Q: The target is a transmembrane protein from Laribacter: MPGFAPAQITAEDLALARAYLDACGIAAESATSLLDGLPARLGRRYPDNWLRHHLRTALLAELRHLGRRYGQPAEPLEPDCVLDIDAAGLRALRVLPPALRDAWFASSGFALAPDAAARALGCLPRTALRRQQQARQLITELLAQRDLPAAAGLDALPSRLVAAPPPARPLPAAPTTLPARSRALYLDWRISLRRTGWSTLLAVCLLGSGTLAWRQWQAPPDVNGALDLRLLAGELAPAAYLDKDSAP

The starting design is a 69-residue minibinder: GPSREDIEDALYDAKDFVQDTIDEFEFQVEDLKNRASGDLQDKIDEIADPFRDIFNEILAILNAAIDAV

Predicted starting complex, target first:
């Protein structure tokens, strides 16, 4: 289709990006500067055709970079600090563990499907789903601790984050570079890489454990095997019978 | 050759990869501990601690490389 409209970051997406940086503890002046640079950052780090199909994934992945680099931990509030439901919701996002906050933004803010959320978050889709659930639970608990209507507060958060959005911004056309192709490929394959890495680790652990167990079953019997079996059955401390082939 | 910006991007991408790995590792450790008794929870942490030490060493190297840029 010739004549595609230029890719752009929508006003809603920019409002969500602003809310994400605020939740990371980035001061408003610094957040404005980072948002102003965000279209150029996306154009530099991702191929244009990839961005057309995966803009929200790329946006959240880059926001996570910025939040890690420039964000600050939440300072504790005093336990009796009074917050209305709007301020309490924003505070709940601010004090969440970063991995849970990111999962909440992936699902409830940017409305990413589980695989796209996992690409943006650098985790398995099952992990992203569990983190989303834990984030919702923790926000609910934080609101309930303040005697606020927790379900209503949680449900209203996404629409509050996009209220009064900044204007949409066009993405600059930029030549596709090798680093940009590499980053897009990495995000496309990072779920498979995580699955393979965990499966390999599990297989190594199971093969190692099975080999050690098999070697212990193959241990030669000795002339006093009945006595040794009683010793192994726990009449002495088990540490005295460490398998020397498996001991460090 | 590569620009300073390209080098910074690569270092921060590596740091993010390590941090994502740590976050998922700690999530799995916590999930396992939630299903375990108190004595087993301590054993799980004893097994996890060497990995935490390795992750922190890698982060320290990456932070030093970032500071050198």
């Amino acid at each position: 289709m010739p004549g595609f409209a230029p890719a752009q970051i929508t006003a809603e997406d920019l409002a969500l990006a602003r809310a994400y940086l605020d939740a990371c503890g980035i001061a408003a002046e610094s957040a404005t500067s980072l948002l102003d640079g965000l279209p150029a950052r996306l154009g530099r780090r991702y191929p244009d055709n990839w961005l057309r199909h995966h803009l929200r994934t790329a946006l959240l992945a880059e926001l996570r970079h910025l939040g890690r680099r420039y964000g600050q931990p939440a300072e504790p509030l005093e336990p009796d600090c009074v917050l209305d439901i709007d301020a309490a919701g924003l505070r709940a996002l601010r004090v969440l563990p970063p991995a849970l906050r990111d999962a909440w933004f992936a699902s409830s803010g940017f409305a990413l499907a589980p695989d796209a959320a996992a690409r943006a978050l650098g985790c398995l889709p099952r992990t992203a789903l569990r983190r989303q659930q834990q984030a919702r639970q923790l926000i609910t608990e934080l609101l309930a601790q303040r005697d606020l209507p927790a379900a209503a507060g949680l449900d209203a958060l996404p629409s509050r984050l996009v209220a009064a959005p900044p204007p949409a911004r066009p993405l600059p056309a930029a030549p596709t570079t090798l680093p940009a192709r590499s980053r897009a490929l990495y995000l496309d394959w990072r779920i498979s890489l995580r699955r393979t890495g965990w499966s390999t680790l599990l297989a190594v652990c199971l093969l190692g454990s099975g080999t050690l167990a098999w070697r212990q079953w193959q241990a030669p019997p000795d002339v006093n095997g009945a006595l040794d079996l009683r010793l192994l059955a726990g009449e002495l401390a088990p540490a005295a019978y460490l398998d020397k082939d498996s001991a460090p | 050759g590569p620009s300073r910006e390209d080098i910074e991007d690569a270092l921060y991408d590596a740091k993010d990869f390590v941090q994502d790995t740590i976050d998922e590792f700690e999530f799995q450790v916590e999930d396992l501990k939630n299903r375990a008794s108190g004595d087993l929870q301590d054993k799980i942490d004893e097994i996890a601690d060497p990995f935490r030490d390795i992750f922190n060493e890698i982060l320290a190297i990456l932070n030093a490389a970032i500071d050198a840029v």

Where do they meet?

A: The binder's first helix, rich in acidic residues, lies across a largely helical target surface crowded with arginines, including Arg44, Arg68, Arg130 and Arg190. All structures and outcomes here are computed predictions, untested by experiment. Each variant is compared with its parent, the best design so far.

Q: What do E5V and D20S do?

A: The variant scores far below the parent. Binder Glu5 pairs with target Arg44, and binder Asp20 with target Arg64, Arg68 and Arg190. Removing those charges is the likely cause, but the variant cannot be placed reliably, and the blame cannot be divided.

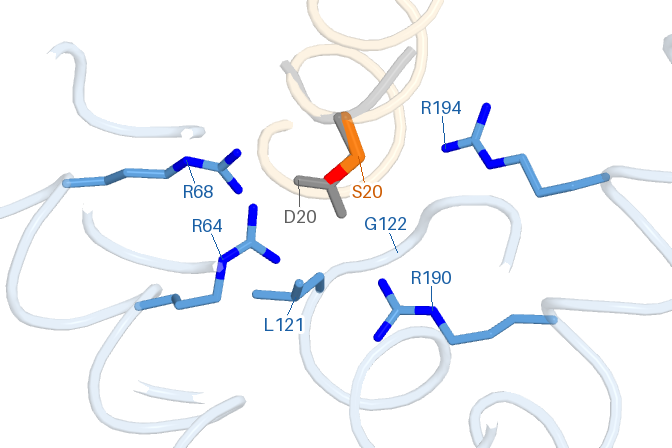
D20S overlaid on the parent's pose near target Arg64, Arg68 and Arg190, with the old side chain gray, the new orange and the target blue. These views use one predicted model apiece and draw its polar contacts as dashes; only those that persist from model to model count as bonds in the text.

Q: And E24Q?

A: It scores level with the parent, which stays. The amide keeps the hydrogen bond to target Thr127 and trades contact with target Cys123 and Trp198 for packing against target Leu124 and a hydrogen bond to its backbone. The charge appears dispensable.

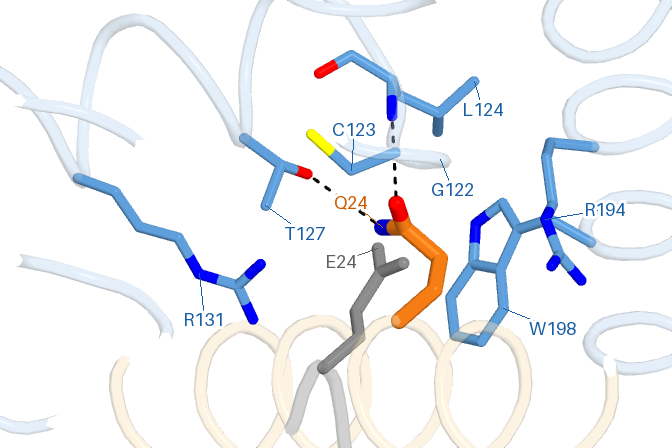
E24Q beside target Cys123, Leu124, Thr127 and Trp198.

Q: What about F17D with F27Y?

A: The pair is predicted to be tolerated, without gain, and is not kept. The binder shifts, its Asp17 still touching target Tyr186 while adding a hydrogen bond there and a salt bridge to target Arg190. Binder Tyr27 retains the old ring's contacts except target Arg131.

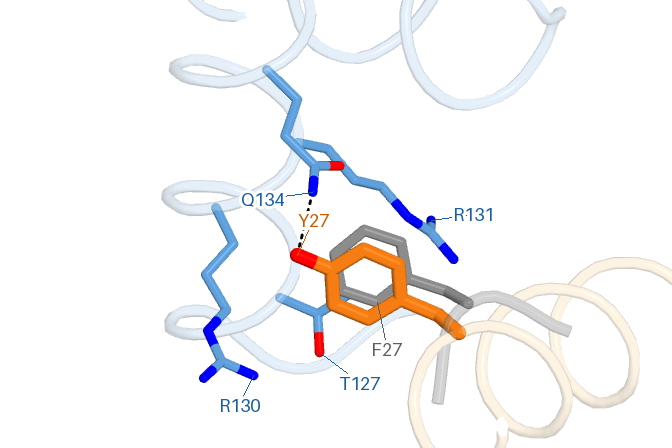
F27Y among target Thr127, Arg130, Arg131 and Gln134.

Q: How do T21E, E24Q and Q28E fare?

A: This variant is superior by the score and becomes the parent. Binder Glu21 turns a hydrogen bond with target Arg194 into a salt bridge and hydrogen-bonds to target Trp198. Binder position 28, hardly engaged before, now hydrogen-bonds to the target backbone at Trp198 and Ser199, while binder Gln24 again meets target Leu124. The binder's Phe25 and Ile47 also reach a hydrophobic target patch of Leu202, Cys205 and Leu206. Since E24Q alone is neutral, the gain probably needs at least one new glutamate.

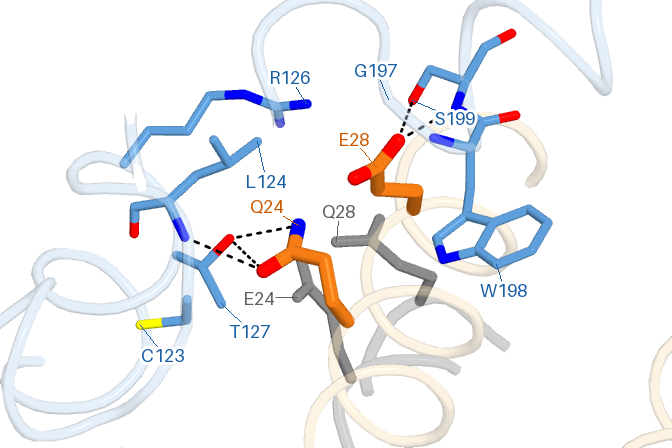
E24Q and Q28E with target Leu124, Thr127, Trp198 and Ser199.

Q: What follows from D13N and Q24M?

A: They are predicted to destabilize the complex greatly. Binder position 13 gives up salt bridges to target Arg45 and Arg183. Binder Met24 lies against target Cys123, Arg194 and Trp198 but lacks glutamine's hydrogen bonds. Either loss could matter.

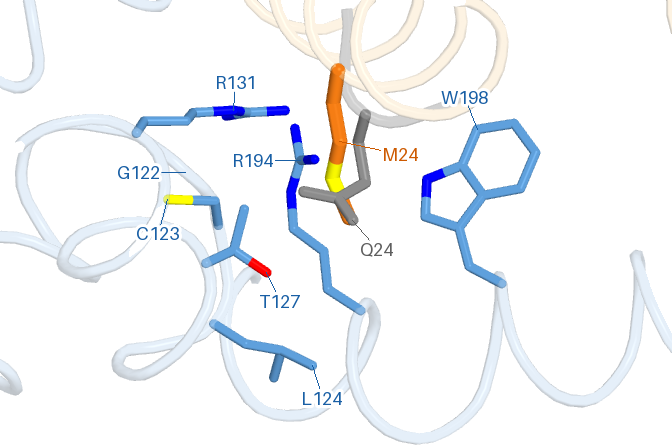
Q24M near target Cys123, Arg194 and Trp198.

Q: And Y12W with D16S?

A: They score above the parent, and both carry forward. The binder's larger ring covers target Arg68 as well as His65 and Arg69. Binder Ser16 loses the salt bridge to target Arg68 and the hydrogen bond to target His65, which binder Asp13 now engages. Binder Asp9 gains salt bridges to target Arg41 and Arg69. Together these gains plausibly outweigh the lost charge.

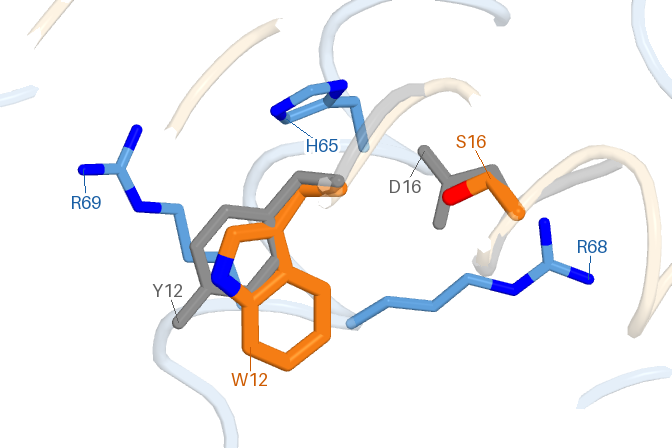
Y12W and D16S with target His65, Arg68 and Arg69, overlaid in the variant's pose.

Q: What does F27Y do by itself?

A: It is predicted to be severely damaging. The ring still rests against target Thr127 and Arg130 and even adds a hydrogen bond to the latter, so the contacts offer no explanation. Its earlier tolerance involves a different parent and the company of F17D.

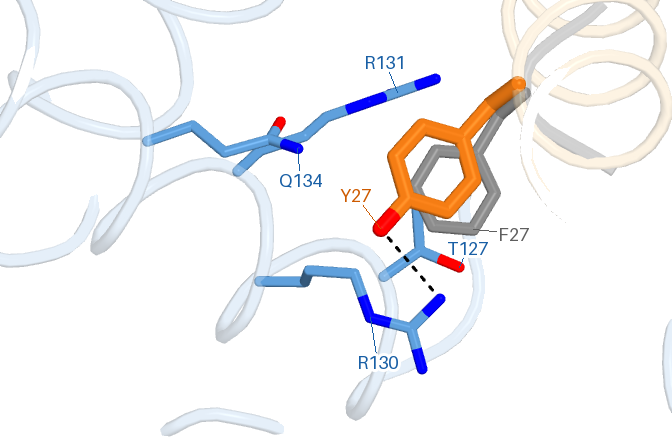
F27Y beside target Thr127 and Arg130, overlaid in the variant's pose.

Q: How about E8Y and E28R?

A: The variant is far inferior by the score. Binder Tyr8 touches target Arg69 but forfeits the salt bridge. Binder Glu28 only grazes the target in this parent's model, and its replacement brushes target Arg194 and Gly197 as the binder moves. Losing acids and adding a positive charge probably suits this arginine-rich surface poorly.

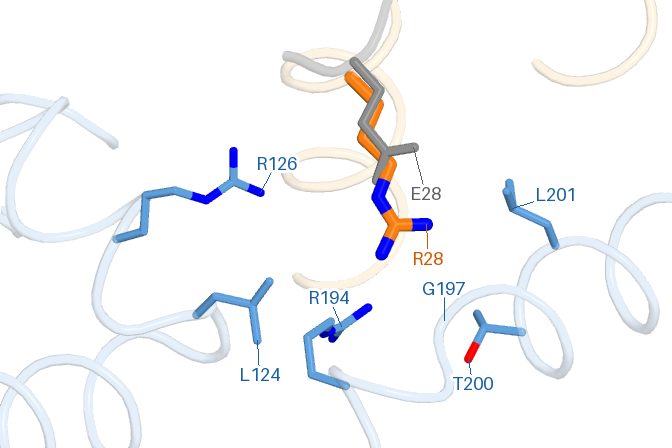
E28R near target Leu124, Arg126, Arg194 and Gly197.

Q: And E21W with F55Y?

A: They score below the parent. Binder position 21 makes only glancing contact in these models, with target Arg190 before and Arg194 after, and position 55, on the binder's second helix, has no lasting partner. The binder shifts, but the contacts leave the drop unexplained.

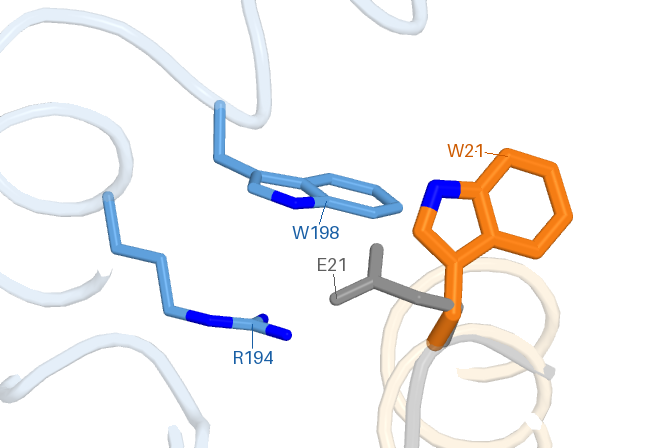
E21W near target Arg194 and Trp198, overlaid in the variant's pose.

Q: What comes of R35S and D39E?

A: The score is essentially unchanged, and the parent stays. Neither binder position touches the target consistently, before or after, which may explain the indifference.

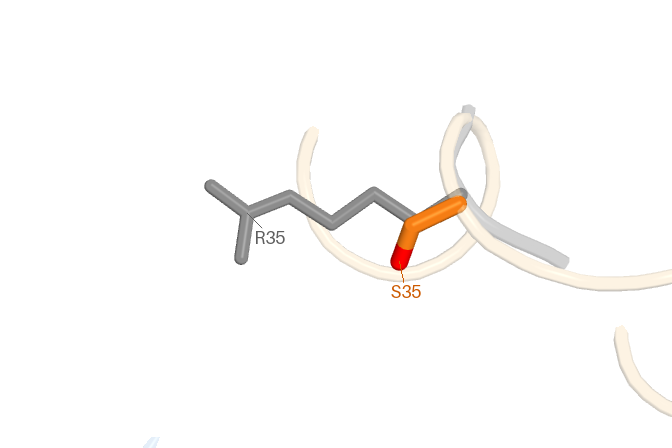
R35S overlaid in the variant's pose, with no target residue near enough to draw.

Q: What about Q19M?

A: This replacement is predicted to be advantageous and joins the parent. Both side chains lie against target Arg68, so no new contact accounts for the gain. Methionine may better suit the nonpolar stretch of the arginine side chain.

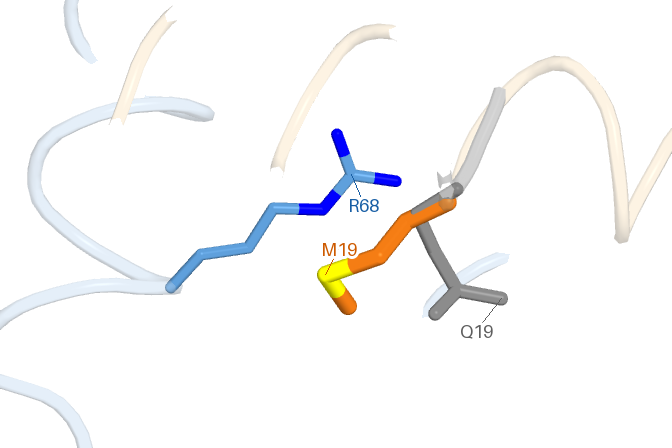
Q19M beside target Arg68, overlaid in the variant's pose.

Q: How do D9H, D31E and L40V fare?

A: Together they are predicted to destabilize the complex. Binder position 9 exchanges salt bridges with target Arg41, Arg44, Arg45 and Arg69 for a hydrogen bond to Arg69. Binder Glu31 holds target Arg126 but loses Arg130, and the binder's shorter Val40 scarcely reaches target Leu206. Each could contribute.

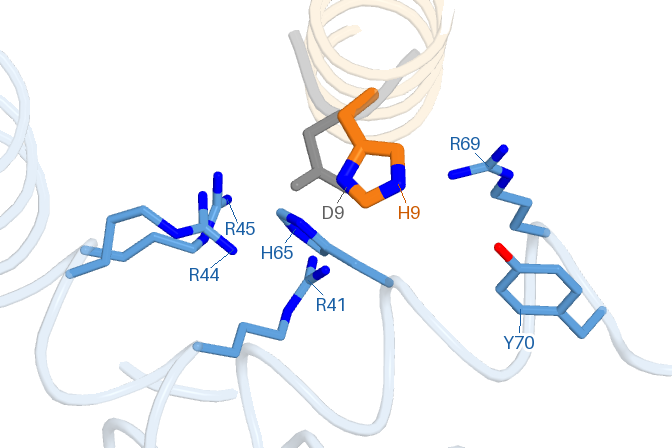
D9H among target Arg41, Arg44, Arg45 and Arg69.

Q: And D23T?

A: It scores far below the parent. Binder position 23 loses its backbone hydrogen bond to target Arg131, the binder moves, and contacts with target Arg41, Trp198 and Leu202 drop away. The missing charge, or the poor helix propensity of branched threonine, may be responsible.

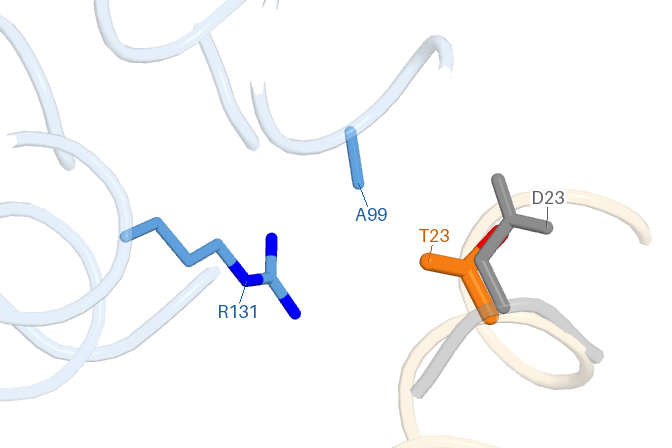
D23T near target Ala99 and Arg131, overlaid in the variant's pose.

Q: What does V29M do?

A: It is predicted to be tolerated, with no gain, so valine stays. Binder positions 29 and 25 both lose touch with target Leu202, apparently at little cost. Binder Asp23 also loses its bond to target Arg131, suggesting that this bond alone does not explain D23T.

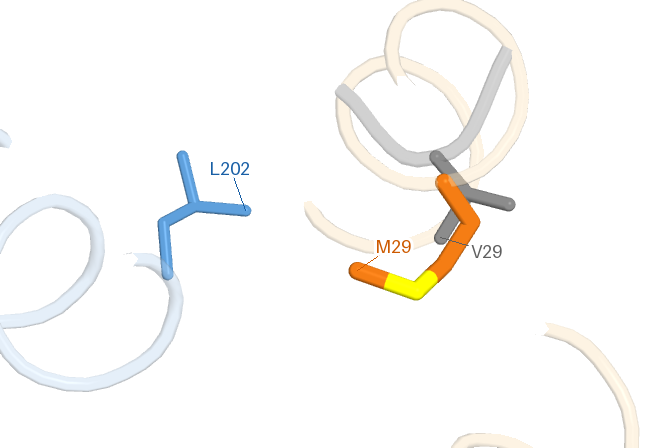
V29M near target Leu202.

Q: What about E28M with D31E?

A: The variant is inferior by the score. Methionine cannot make glutamate's hydrogen bonds to target Trp198 and Ser199, and meets target Lys244 instead as the binder shifts. Binder Glu31 keeps target Arg130 but loses Arg126. Both variants containing D31E fall, though neither isolates it.

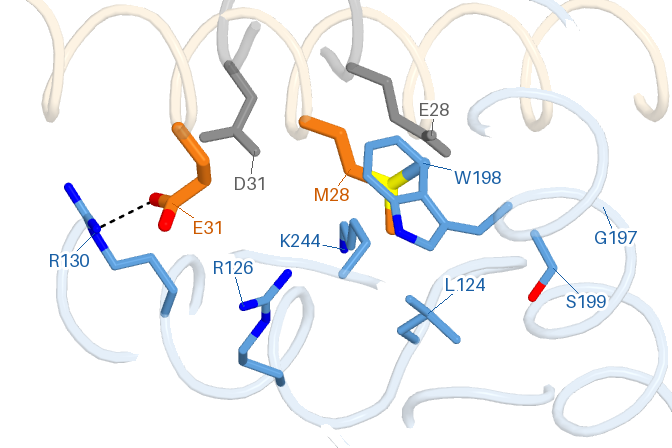
E28M and D31E with target Arg126, Arg130, Trp198, Ser199 and Lys244.

Q: Which design is best overall?

A: The one combining Y12W, D16S, Q19M, T21E, E24Q and Q28E, which scores far above the start and has a confidently predicted interface: GPSREDIEDALWDAKSFVMDEIDQFEFEVEDLKNRASGDLQDKIDEIADPFRDIFNEILAILNAAIDAV

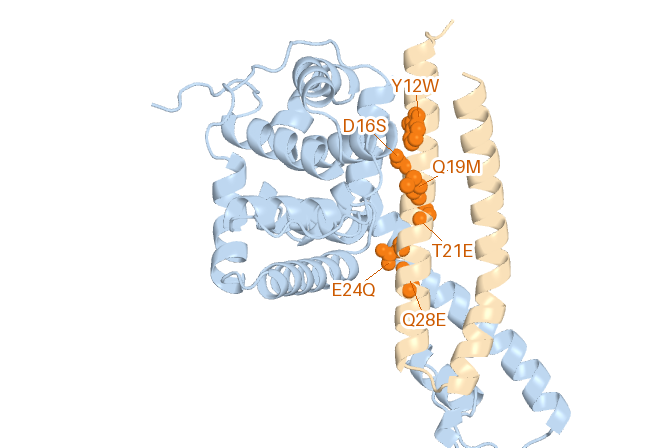
The final complex, with the target pale blue, the binder pale orange and the replaced side chains as orange spheres.

Q: What does this target want from a binder?

A: The predictions favor an acidic helix matched to the target's arginines. On the binder, Glu8, Asp9, Asp13, Asp20, Glu21 and Asp31 supply salt bridges, Gln24 and Glu28 hydrogen-bond to the target backbone, and Asp23 is worth keeping. Around target Arg68, they favor the large, mostly nonpolar binder residues Trp12 and Met19, with a small Ser16 between them. The binder's hydrophobic Phe25, Leu40, Ile47, Phe51 and Phe55 cover the target helix from Trp198 to Leu206.

The predictions disfavor stripping those acids, and disfavor threonine at binder position 23 and, in the later background, tyrosine at 27. Variants with arginine or methionine at 28 also fare poorly, though that evidence, like most for the acids, comes from combined replacements. Binder positions 29, 35 and 39 appear more forgiving.